# Redesigning a Nanobody Interface, One Step at a Time

The target is a DUF4936 domain-containing protein from Aquitalea.

Target sequence: MSCTVYVYFKIDPASGRQLLPALRQMQAALAVDGIRASLLRRADEAAAAPVQTWMEVYQGVEDVAQFRQQMQQALACFVGVEQMPPRHLECFQPLE

Starting nanobody, the binder: EVQLVESGGGLVQPGGSLRLSCTASGMISSRNPMGWYRQAPGNQRELAATILGDRYTNYADSVKGRFTISRDKNTVYLQMNSLKPEDTAVYYCHLFTVDSDLSESDYWGQGTQVTVSS

Predicted structure:
Amino acid sequence: MSCTVYVYFKIDPASGRQLLPALRQMQAALAVDGIRASLLRRADEAAAAPVQTWMEVYQGVEDVAQFRQQMQQALACFVGVEQMPPRHLECFQPLE
Amino acid sequence: EVQLVESGGGLVQPGGSLRLSCTASGMISSRNPMGWYRQAPGNQRELAATILGDRYTNYADSVKGRFTISRDKNTVYLQMNSLKPEDTAVYYCHLFTVDSDLSESDYWGQGTQVTVSS
């Protein structure tokens, strides 16, 4: 059963600008084998807000346990674990 | 158990080149990042380059354009060109693994000295 994985975190705009290129590289490395990745910002926040909510979205994940391992490995490669704010992960399946 | 065997260090003049290699023994995946960190005297160990699989690379700003990381299965290489005295350090091969319970492990080689001096 295919799942969608959501990962969200809070970040200030300056840190977000510095982190964004590495996040895009990380997502490009994860977007294989039918997985589609996107990066979103909460729509009802002002762009200049001192703290923003960002969300990584990964669609088409067939094995969530393996994907979590792959995410941790890619994060360490491109971003460094110490450079990320706390990330919150949730997995959802389609309603049938 | 995972073991890392490094080679290729040495003494070279500024502007010179060296190629480091490191082979991981044991059970590893191409999805496990491998790379090189370096430590100069009096400094903390810092990233030089990492590679995920055989093509997704990340470099420290201080080495971009001069160092090239590449990988063939369990062996990682670092081609270092246009070497500067500031590149003098012990270079450590690194392997990062995440197991099924999401536990992380870092494996390090013994280190190889690179000295850039006139």
């Amino acid at each position: 059963m295919s799942c969608t994985v959501y990962v969200y975190f809070k970040i200030d705009p300056a840190s977000g600008r510095q982190l964004l290129p590495a996040l895009r590289q990380m997502q490009a490395a994860l977007a294989v084998d039918g997985i589609r990745a996107s990066l979103l910002r909460r729509a009802d926040e002002a762009a200049a807000a001192p703290v923003q909510t960002w969300m990584e979205v990964y669609q088409g994940v067939e094995d969530v346990a393996q994907f979590r391992q792959q995410m941790q490995q890619a994060l360490a490669c491109f971003v460094g674990v110490e450079q990320m704010p706390p990330r919150h992960l949730e997995c959802f399946q389609p309603l049938e | 158990e995972v073991q890392l065997v490094e080679s290729g260090g040495g003494l070279v003049q500024p502007g010179g080149s060296l190629r480091l290699s490191c082979t991981a023994s044991g059970m590893i995946s191409s999805r496990n990042p491998m790379g090189w960190y370096r430590q100069a005297p009096g400094n903390q160990r810092e990233l030089a380059a990492t590679i995920l699989g055989d093509r997704y690379t990340n470099y420290a700003d201080s080495v971009k354009g001069r160092f090239t990381i590449s990988r063939d299965k369990n062996t990682v290489y670092l081609q270092m060109n246009s070497l500067k005295p500031e590149d003098t350090a012990v270079y450590y091969c690194h392997l990062f693994t995440v197991d099924s319970d999401l536990s992380e492990s870092d494996y390090w080689g013994q280190g190889t000295q690179v000295t850039v001096s006139s």

Every structure and every effect on binding described here is computed, not measured in an experiment. Residues are numbered sequentially along each chain.

## CDR1 and CDR3 against the Gln73 helix

The first step combines three mutations. Pro33Ala, in CDR1, trims a side chain that packs against the target's Gln73 and Cys77. Phe96Tyr, in CDR3, changes a ring resting on target Gln73 and Ala76. Ser100Asp, also in CDR3, alters a residue that only grazes target Gln69. The variant comes out far behind the starting design, which remains the template. The model gives no dependable placement for it, so no new contacts can be read. One possible factor is the polar hydroxyl that tyrosine adds where phenylalanine was packing.

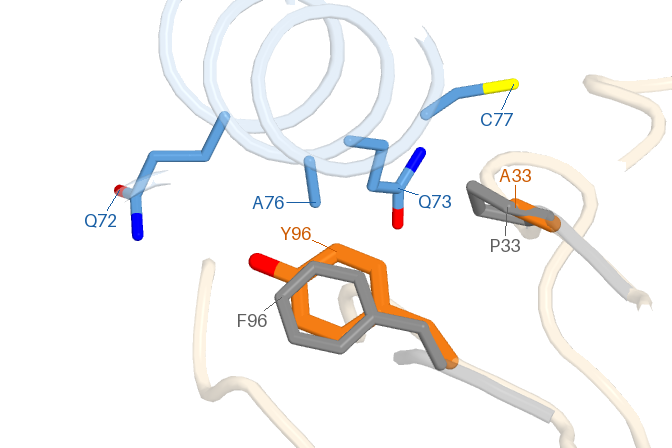
Phe96Tyr and Pro33Ala near target Gln72, Gln73, Ala76 and Cys77, laid onto the earlier pose, with old side chains gray, new ones orange and target residues blue. Dashes in these pictures mark polar contacts in a single prediction; the description keeps to bonds found in a majority of the models.

The second step brings Thr50Leu, Ser100Asn and Glu104Gln. Thr50, in CDR2, lies at the fringe of target Cys77, and Ser100 just reaches target Gln69. Glu104, in CDR3, hydrogen-bonds to target Gln72. In the prediction this variant falls far behind, and the template stands. Its placement is again unreliable. Glutamine can still hydrogen-bond, so the lost negative charge may matter, but the three changes cannot be separated.

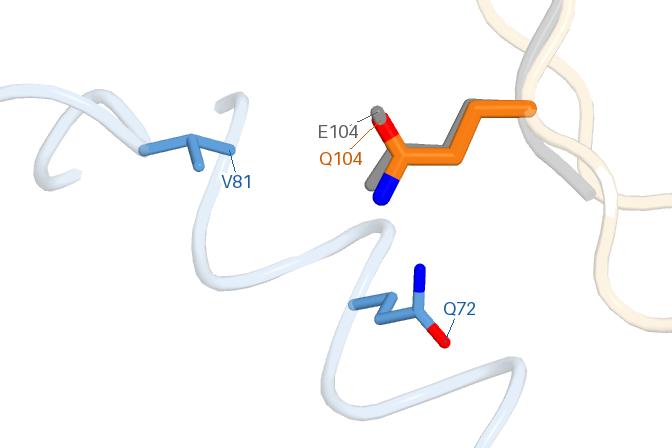
Glu104Gln beside target Gln72 and Val81, laid onto the earlier pose.

Next come Thr57Glu, Val98Ile and Ser100Leu. Thr57, in CDR2, lightly touches target Gln25 and Phe78. Val98, in CDR3, packs against target Gln69, Gln72 and Gln73, while its backbone hydrogen-bonds to Gln69 and Gln73. Ser100 is the same marginal neighbor of Gln69. The prediction puts the trio far behind, so none is kept. Without a trustworthy pose the cause stays open, though a charged glutamate near target Phe78 is a plausible burden.

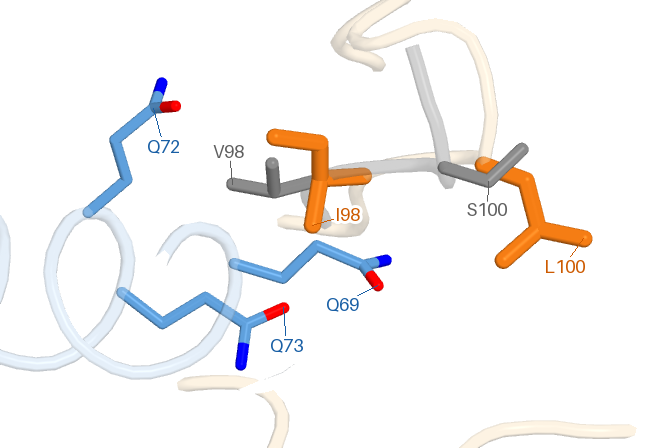
Val98Ile and Ser100Leu near target Gln69, Gln72 and Gln73, laid onto the earlier pose.

The fourth step tests Asn32Gln, Pro33Phe and Phe96Tyr. Asn32, in CDR1, hydrogen-bonds to target Gln73; Pro33 packs against target Gln73 and Cys77; Phe96 covers target Gln73 and Ala76. Far behind is the verdict here too, and the template is unchanged. No confident arrangement emerges. Two of the new side chains are larger than the ones they replace, so crowding against the helix is a reasonable suspicion.

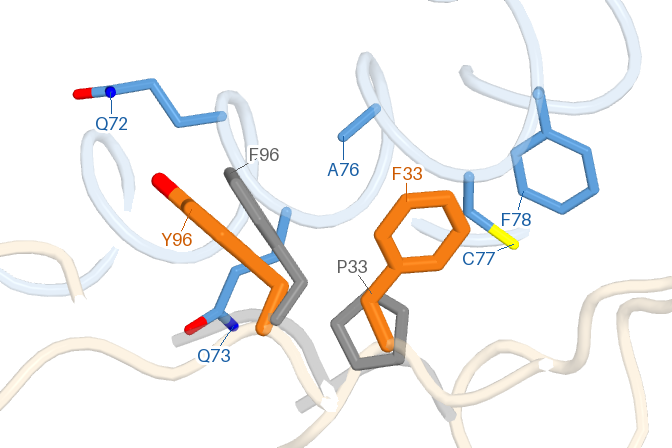
Pro33Phe and Phe96Tyr near target Gln72, Gln73, Ala76, Cys77 and Phe78, laid onto the earlier pose.

## CDR2 beside Cys77, with CDR3 alongside

The fifth step pairs Asn58Arg with Ser100Asp. Asn58 sits in CDR2, where its side chain hydrogen-bonds to the backbone of target Cys77; Ser100 remains at the edge of Gln69. The pair comes out far behind in the prediction, leaving the template as it was. The new contacts are unresolved. Arginine is much longer than asparagine and carries a charge, which may suit this close contact poorly.

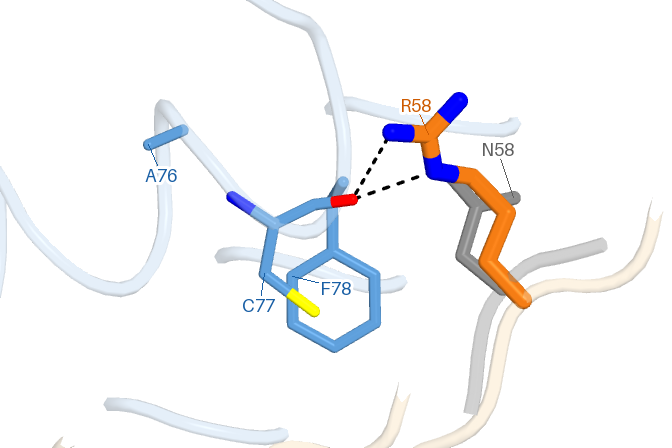
Asn58Arg near target Ala76, Cys77 and Phe78.

Ile51Pro, Asn58Val and Phe96Tyr follow. Ile51, in CDR2, makes slight contact with target Cys77. Asn58 supplies the side-chain hydrogen bond to that residue's backbone, and Phe96 packs against target Gln73 and Ala76. The template survives, because the variant lands far behind. Its pose is not reliable enough to interpret, but valine's side chain cannot make the hydrogen bond that asparagine made, a likely part of the loss.

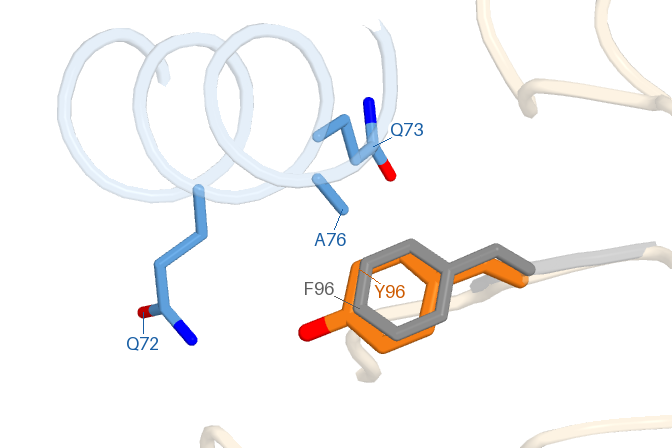
Phe96Tyr near target Gln72, Gln73 and Ala76, laid onto the earlier pose.

The seventh step joins Pro33Gly, Leu102Phe and Glu104Gln. Pro33 packs against target Gln73 and Cys77. Leu102, in CDR3, rests on target Arg68 and Gln69, and its backbone hydrogen-bonds to Gln72. Glu104 reaches Gln72 with its side chain. Predicted binding drops far behind, and nothing is carried forward. With no settled pose, the blame cannot be assigned; glycine's lack of a side chain to pack at position 33 is one candidate.

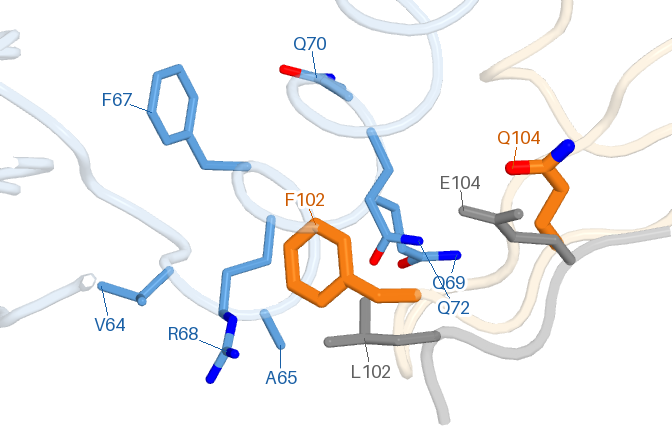
Leu102Phe and Glu104Gln near target Val64, Ala65, Phe67, Arg68, Gln69, Gln70 and Gln72, laid onto the earlier pose.

## Pro33 and its neighbors

Pro33His and Val98Leu are tried together. Pro33 packs against target Gln73 and Cys77; Val98 packs against target Gln69, Gln72 and Gln73 and adds backbone hydrogen bonds to Gln69 and Gln73. The result is far behind the template, which stays in place. The model does not settle on an interface. Both replacements are bulkier than the originals, so poor fit is a fair inference.

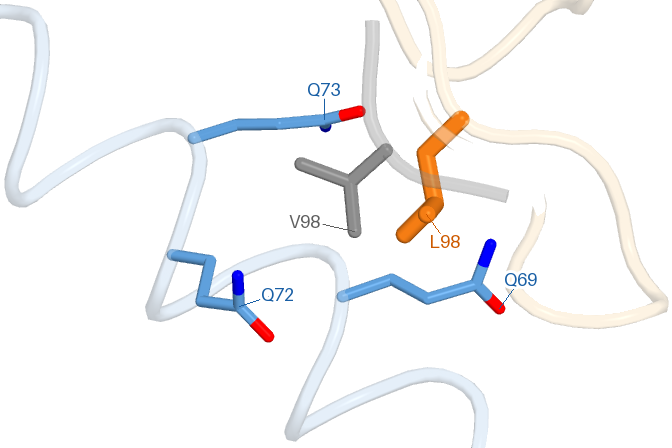
Val98Leu near target Gln69, Gln72 and Gln73, laid onto the earlier pose.

The ninth step changes adjacent CDR1 residues with Asn32Leu and Pro33Tyr. Asn32 hydrogen-bonds to target Gln73, and Pro33 packs against Gln73 and Cys77. Once more the prediction places the variant far behind, so the template is retained. New contacts are not defined, but leucine's nonpolar side chain cannot replace asparagine's hydrogen bond to Gln73.

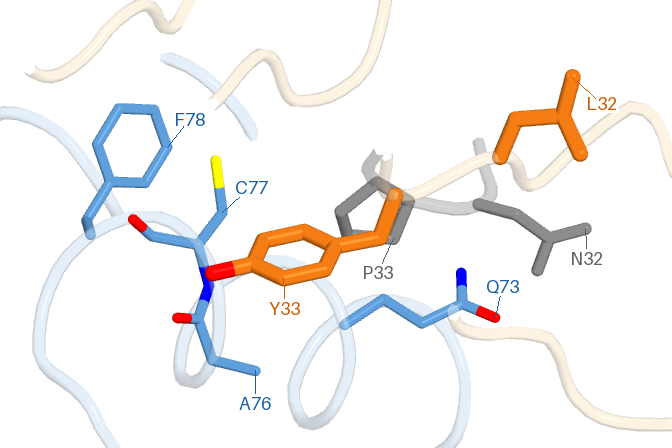
Pro33Tyr and Asn32Leu near target Gln73, Ala76, Cys77 and Phe78, laid onto the earlier pose.

## The nonpolar side chains of CDR2 and CDR3

The tenth step introduces Leu52Ile, Phe96Leu and Leu102Tyr. Leu52, in CDR2, packs against target Ala74. Phe96 covers target Gln73 and Ala76, while Leu102 lies on Arg68 and Gln69 and hydrogen-bonds through its backbone to Gln72. This combination comes out far behind, and the template persists. The pose is too uncertain to compare. Losing the flat aromatic surface at 96 may contribute.

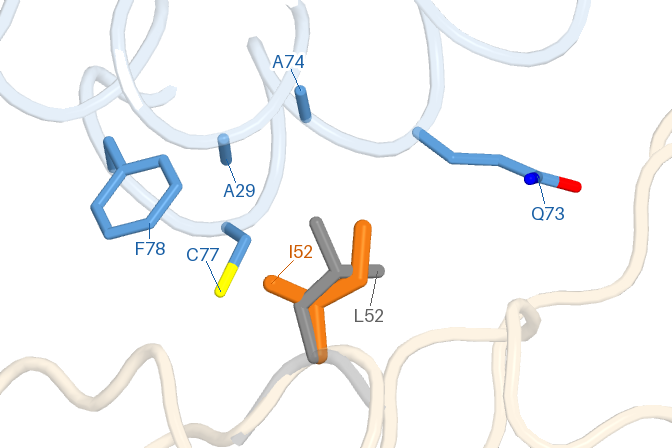
Leu52Ile near target Ala29, Gln73, Ala74, Cys77 and Phe78, laid onto the earlier pose.

Pro33Ala returns in the eleventh step, now with Tyr56Phe. Pro33 packs against target Gln73 and Cys77; Tyr56, in CDR2, packs against Ala28, Ala29 and Phe78. The pair is predicted far behind, so neither mutation is kept. No firm contacts can be assigned. Tyr56Phe removes only a hydroxyl, and the template's listed contacts show no hydrogen bond from it, so they do not explain the size of the drop.

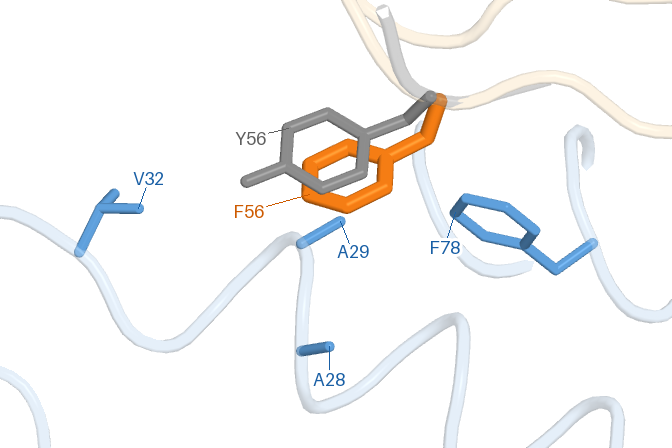
Tyr56Phe near target Ala28, Ala29, Val32 and Phe78, laid onto the earlier pose.

The twelfth step uses Tyr56Leu, Ser100Leu and Leu102Asn. Tyr56 packs against target Ala28, Ala29 and Phe78, and Ser100 skims Gln69. Leu102 contacts Arg68 and Gln69, with a backbone hydrogen bond to Gln72. Far behind again, the variant leaves the template untouched. Its interface is unresolved, though the loss of an aromatic ring facing target Phe78 is a sensible suspect.

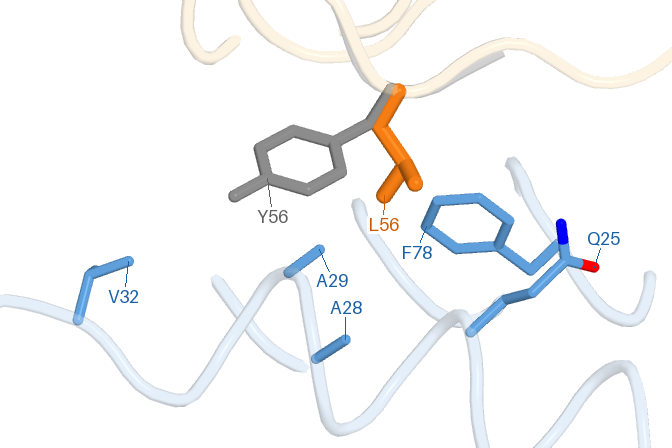
Tyr56Leu near target Gln25, Ala28, Ala29, Val32 and Phe78, laid onto the earlier pose.

Leu52Phe and Leu102Phe enlarge two nonpolar residues at once. Leu52 packs against target Ala74; Leu102 packs against Arg68 and Gln69 and keeps a backbone hydrogen bond to Gln72. The prediction is level with the template, which is therefore kept. Phe52 now spreads over target Ala29, Gln73, Ala74, Cys77 and Phe78, while Phe102 repeats leucine's contacts. The broader ring buys more contact but no predicted advantage, and the contacts do not say why.

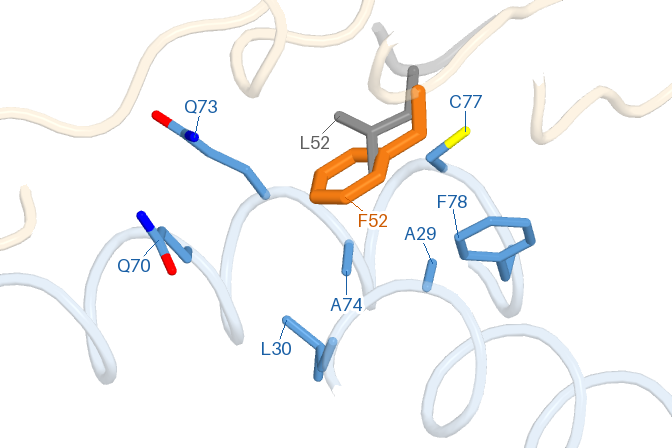
Leu52Phe near target Ala29, Leu30, Gln70, Gln73, Ala74, Cys77 and Phe78.

## The tip of CDR1

The fourteenth step makes Arg31Phe and Asn32Asp. Arg31's side chain hydrogen-bonds to the backbone of target Ala29, and its own backbone hydrogen-bonds to Gln73. Asn32 hydrogen-bonds to Gln73 through its side chain. This pair comes out plainly ahead, and both mutations enter the template. Phe31 packs against target Gln70 and Gln73, and Asp32 keeps the bond to Gln73. Leu52 gains packing on Gln73 and Cys77, although Phe96 loses its packing on Gln73 and Val98 its backbone bond there. The new nonpolar packing at 31 may help, but the two mutations are not separated.

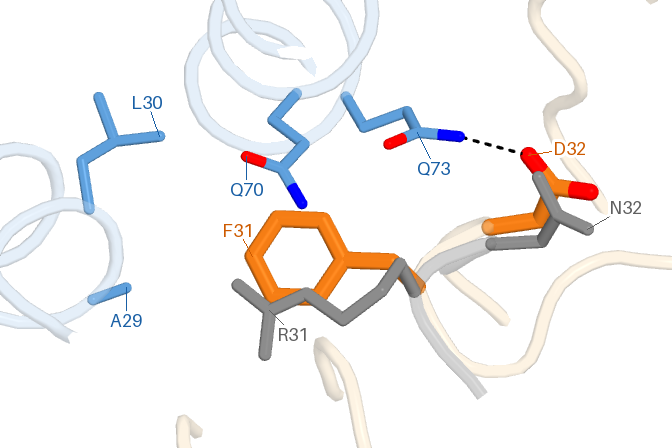
Arg31Phe and Asn32Asp near target Ala29, Leu30, Gln70 and Gln73.

## CDR1, CDR3 and the loop at Val81

The next step changes the new template with Phe31Lys, Leu102Gly and Asp106Asn. Phe31 packs against target Gln70 and Gln73. Leu102 packs against Arg68, Gln69 and Gln72, with its backbone bonded to Gln72. Asp106, in CDR3, has no steady target contact. The variant is plainly ahead, and all three mutations are carried forward. Lys31 makes a backbone hydrogen bond to Gln73, Gly102 retains the one to Gln72, and Asn106 packs against Val81. Framework Tyr37 now packs against Val81 and hydrogen-bonds to its backbone, while framework Arg45 forms a salt bridge with target Glu82. In exchange, Asp32 loses its bond to Gln73, Pro33 its packing on Cys77, and Val98 its backbone bond to Gln69. Removing Asp106's negative charge near Glu82 may favor the new contacts.

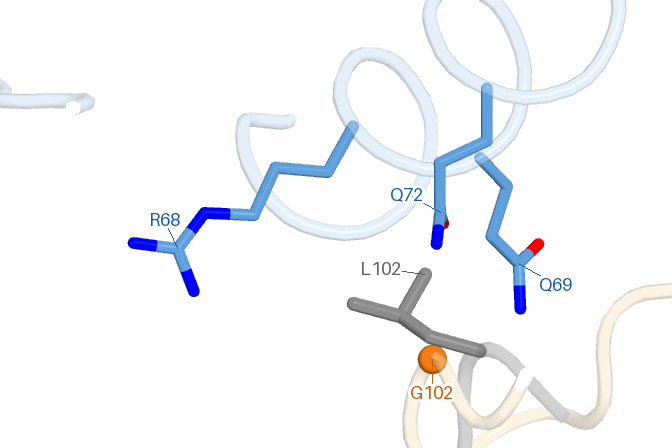
Leu102Gly near target Arg68, Gln69 and Gln72.

The sixteenth step tests Thr50Leu and Asn106Val. Thr50 packs against target Cys77 and hydrogen-bonds to its backbone through the side chain; Asn106 packs against Val81. The prediction falls far behind, so the template holds. Leu50 still packs against Cys77 but cannot make threonine's hydrogen bond. Val106 has no steady contact, and the Tyr37 and Arg45 contacts with the loop vanish. Lost polar contacts probably contribute, in unknown shares.

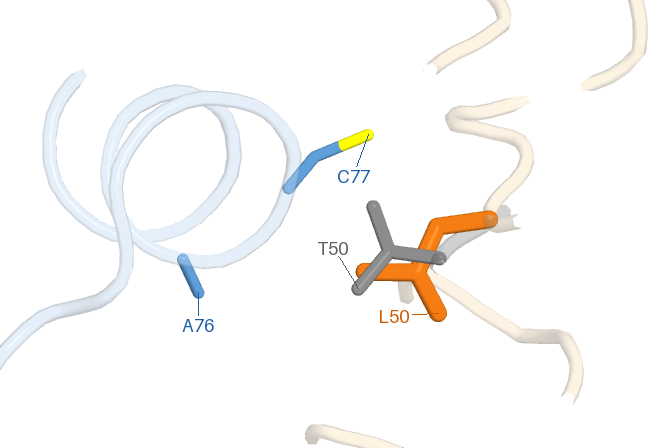
Thr50Leu near target Ala76 and Cys77.

Lys31Arg, Gly102Leu and Asp at 106, written Asn106Asp, come next. Lys31 and Gly102 offer backbone hydrogen bonds to target Gln73 and Gln72 respectively, and Asn106 packs against Val81. This variant comes out plainly behind, and the template remains. Arg31 packs against Gln70 without the backbone bond; Leu102 adds packing on Arg68, Gln69 and Gln72 while keeping its own. Asp32, Pro33 and Val98 regain contacts with Gln73, Cys77 and Gln69, yet Asp106 loses Val81, and the Tyr37 and Arg45 contacts disappear. Restoring a negative charge near Glu82 may be unfavorable.

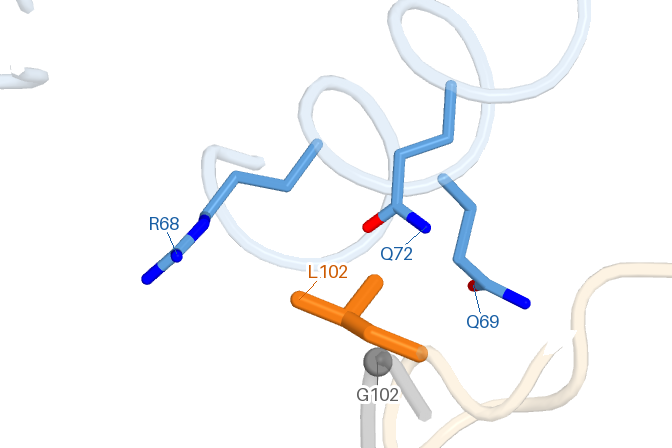
Gly102Leu near target Arg68, Gln69 and Gln72.

## CDR2 and the backbone of CDR3

The eighteenth step combines Leu52Val and Gly102Ser. Leu52 packs against target Gln73 and Cys77, and Gly102 hydrogen-bonds to Gln72 through its backbone. The pair is far behind in the prediction, and the template is unchanged. No reliable pose shows what replaces these contacts; valine's shorter side chain may fill the space by Gln73 and Cys77 less well.

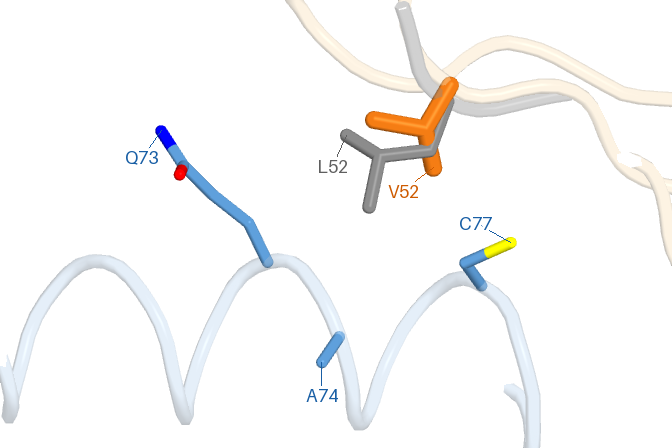
Leu52Val near target Gln73, Ala74 and Cys77, laid onto the earlier pose.

Leu52Met, Tyr56Ile and Gly102Pro form another trio. Leu52 packs against target Gln73 and Cys77, Tyr56 against Ala29 and Phe78, and Gly102 holds its backbone bond to Gln72. The variant comes out far behind, so none is adopted. Met52 keeps leucine's contacts, Ile56 keeps only Phe78, and Pro102 has no steady contact. Tyr37 gains packing on Gly80, but Asn58, Phe96 and Val98 lose packing on Cys77, Val81 and Gln73. Proline's rigid ring may disturb the backbone contact at 102.

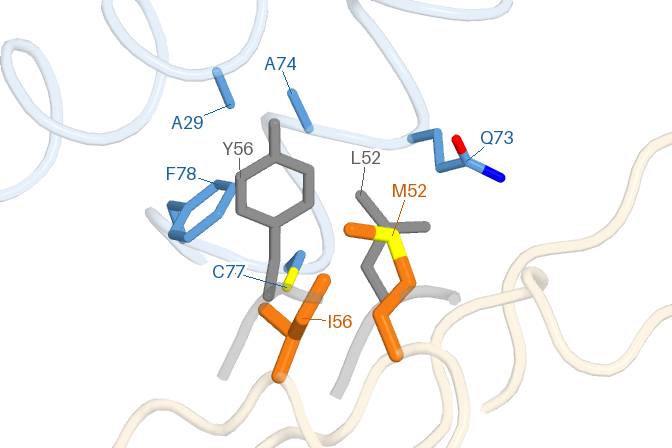
Leu52Met and Tyr56Ile near target Ala29, Gln73, Ala74, Cys77 and Phe78.

## The assembled interface

The best design overall is the template carrying Lys31, Asp32, Gly102 and Asn106. It is predicted to be far ahead of the starting nanobody, with moderate confidence in its modelled interface.

Final nanobody: EVQLVESGGGLVQPGGSLRLSCTASGMISSKDPMGWYRQAPGNQRELAATILGDRYTNYADSVKGRFTISRDKNTVYLQMNSLKPEDTAVYYCHLFTVDSDGSESNYWGQGTQVTVSS

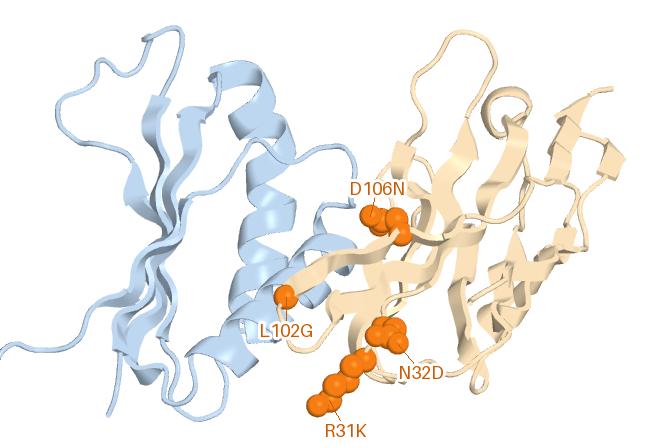
The whole final complex, with the target pale blue, the binder pale orange, and the side chains that differ from the start shown as orange spheres.

## What this target wants from a binder

The predictions favor a binder that covers the helix from Gln69 to Phe78 and also reaches the loop at Val81 and Glu82. At 33, 56 and 96, they favor keeping proline, tyrosine and phenylalanine: every replacement tried falls far behind, though always in company. Val98 follows the same pattern with isoleucine and leucine. At 52, leucine is the safe choice; phenylalanine only draws level, in a paired change.

Polar side chains suit the backbone around Cys77. Thr50 and Asn58 both hydrogen-bond there in the final model, and their tested replacements fare badly, again never alone. Glu104 is best left in place beside Gln72. At 32, a small polar residue, asparagine or aspartate, appears in the better designs, while glutamine and leucine appear in poor ones.

Position 102 seems to matter mainly for its backbone bond to Gln72. Glycine appears in the best design, while serine and proline appear in variants that fall far behind. At 106, asparagine coincides with the Tyr37 and Arg45 contacts to the loop, and both aspartate and valine coincide with their loss. Lysine at 31 belongs to the best combination, but its own share is unknown.

The predictions therefore advise against bulk at 33, charge at 58 or 100, and a negative charge at 106 near Glu82. Because nearly every step mixes mutations, these are preferences to test one at a time.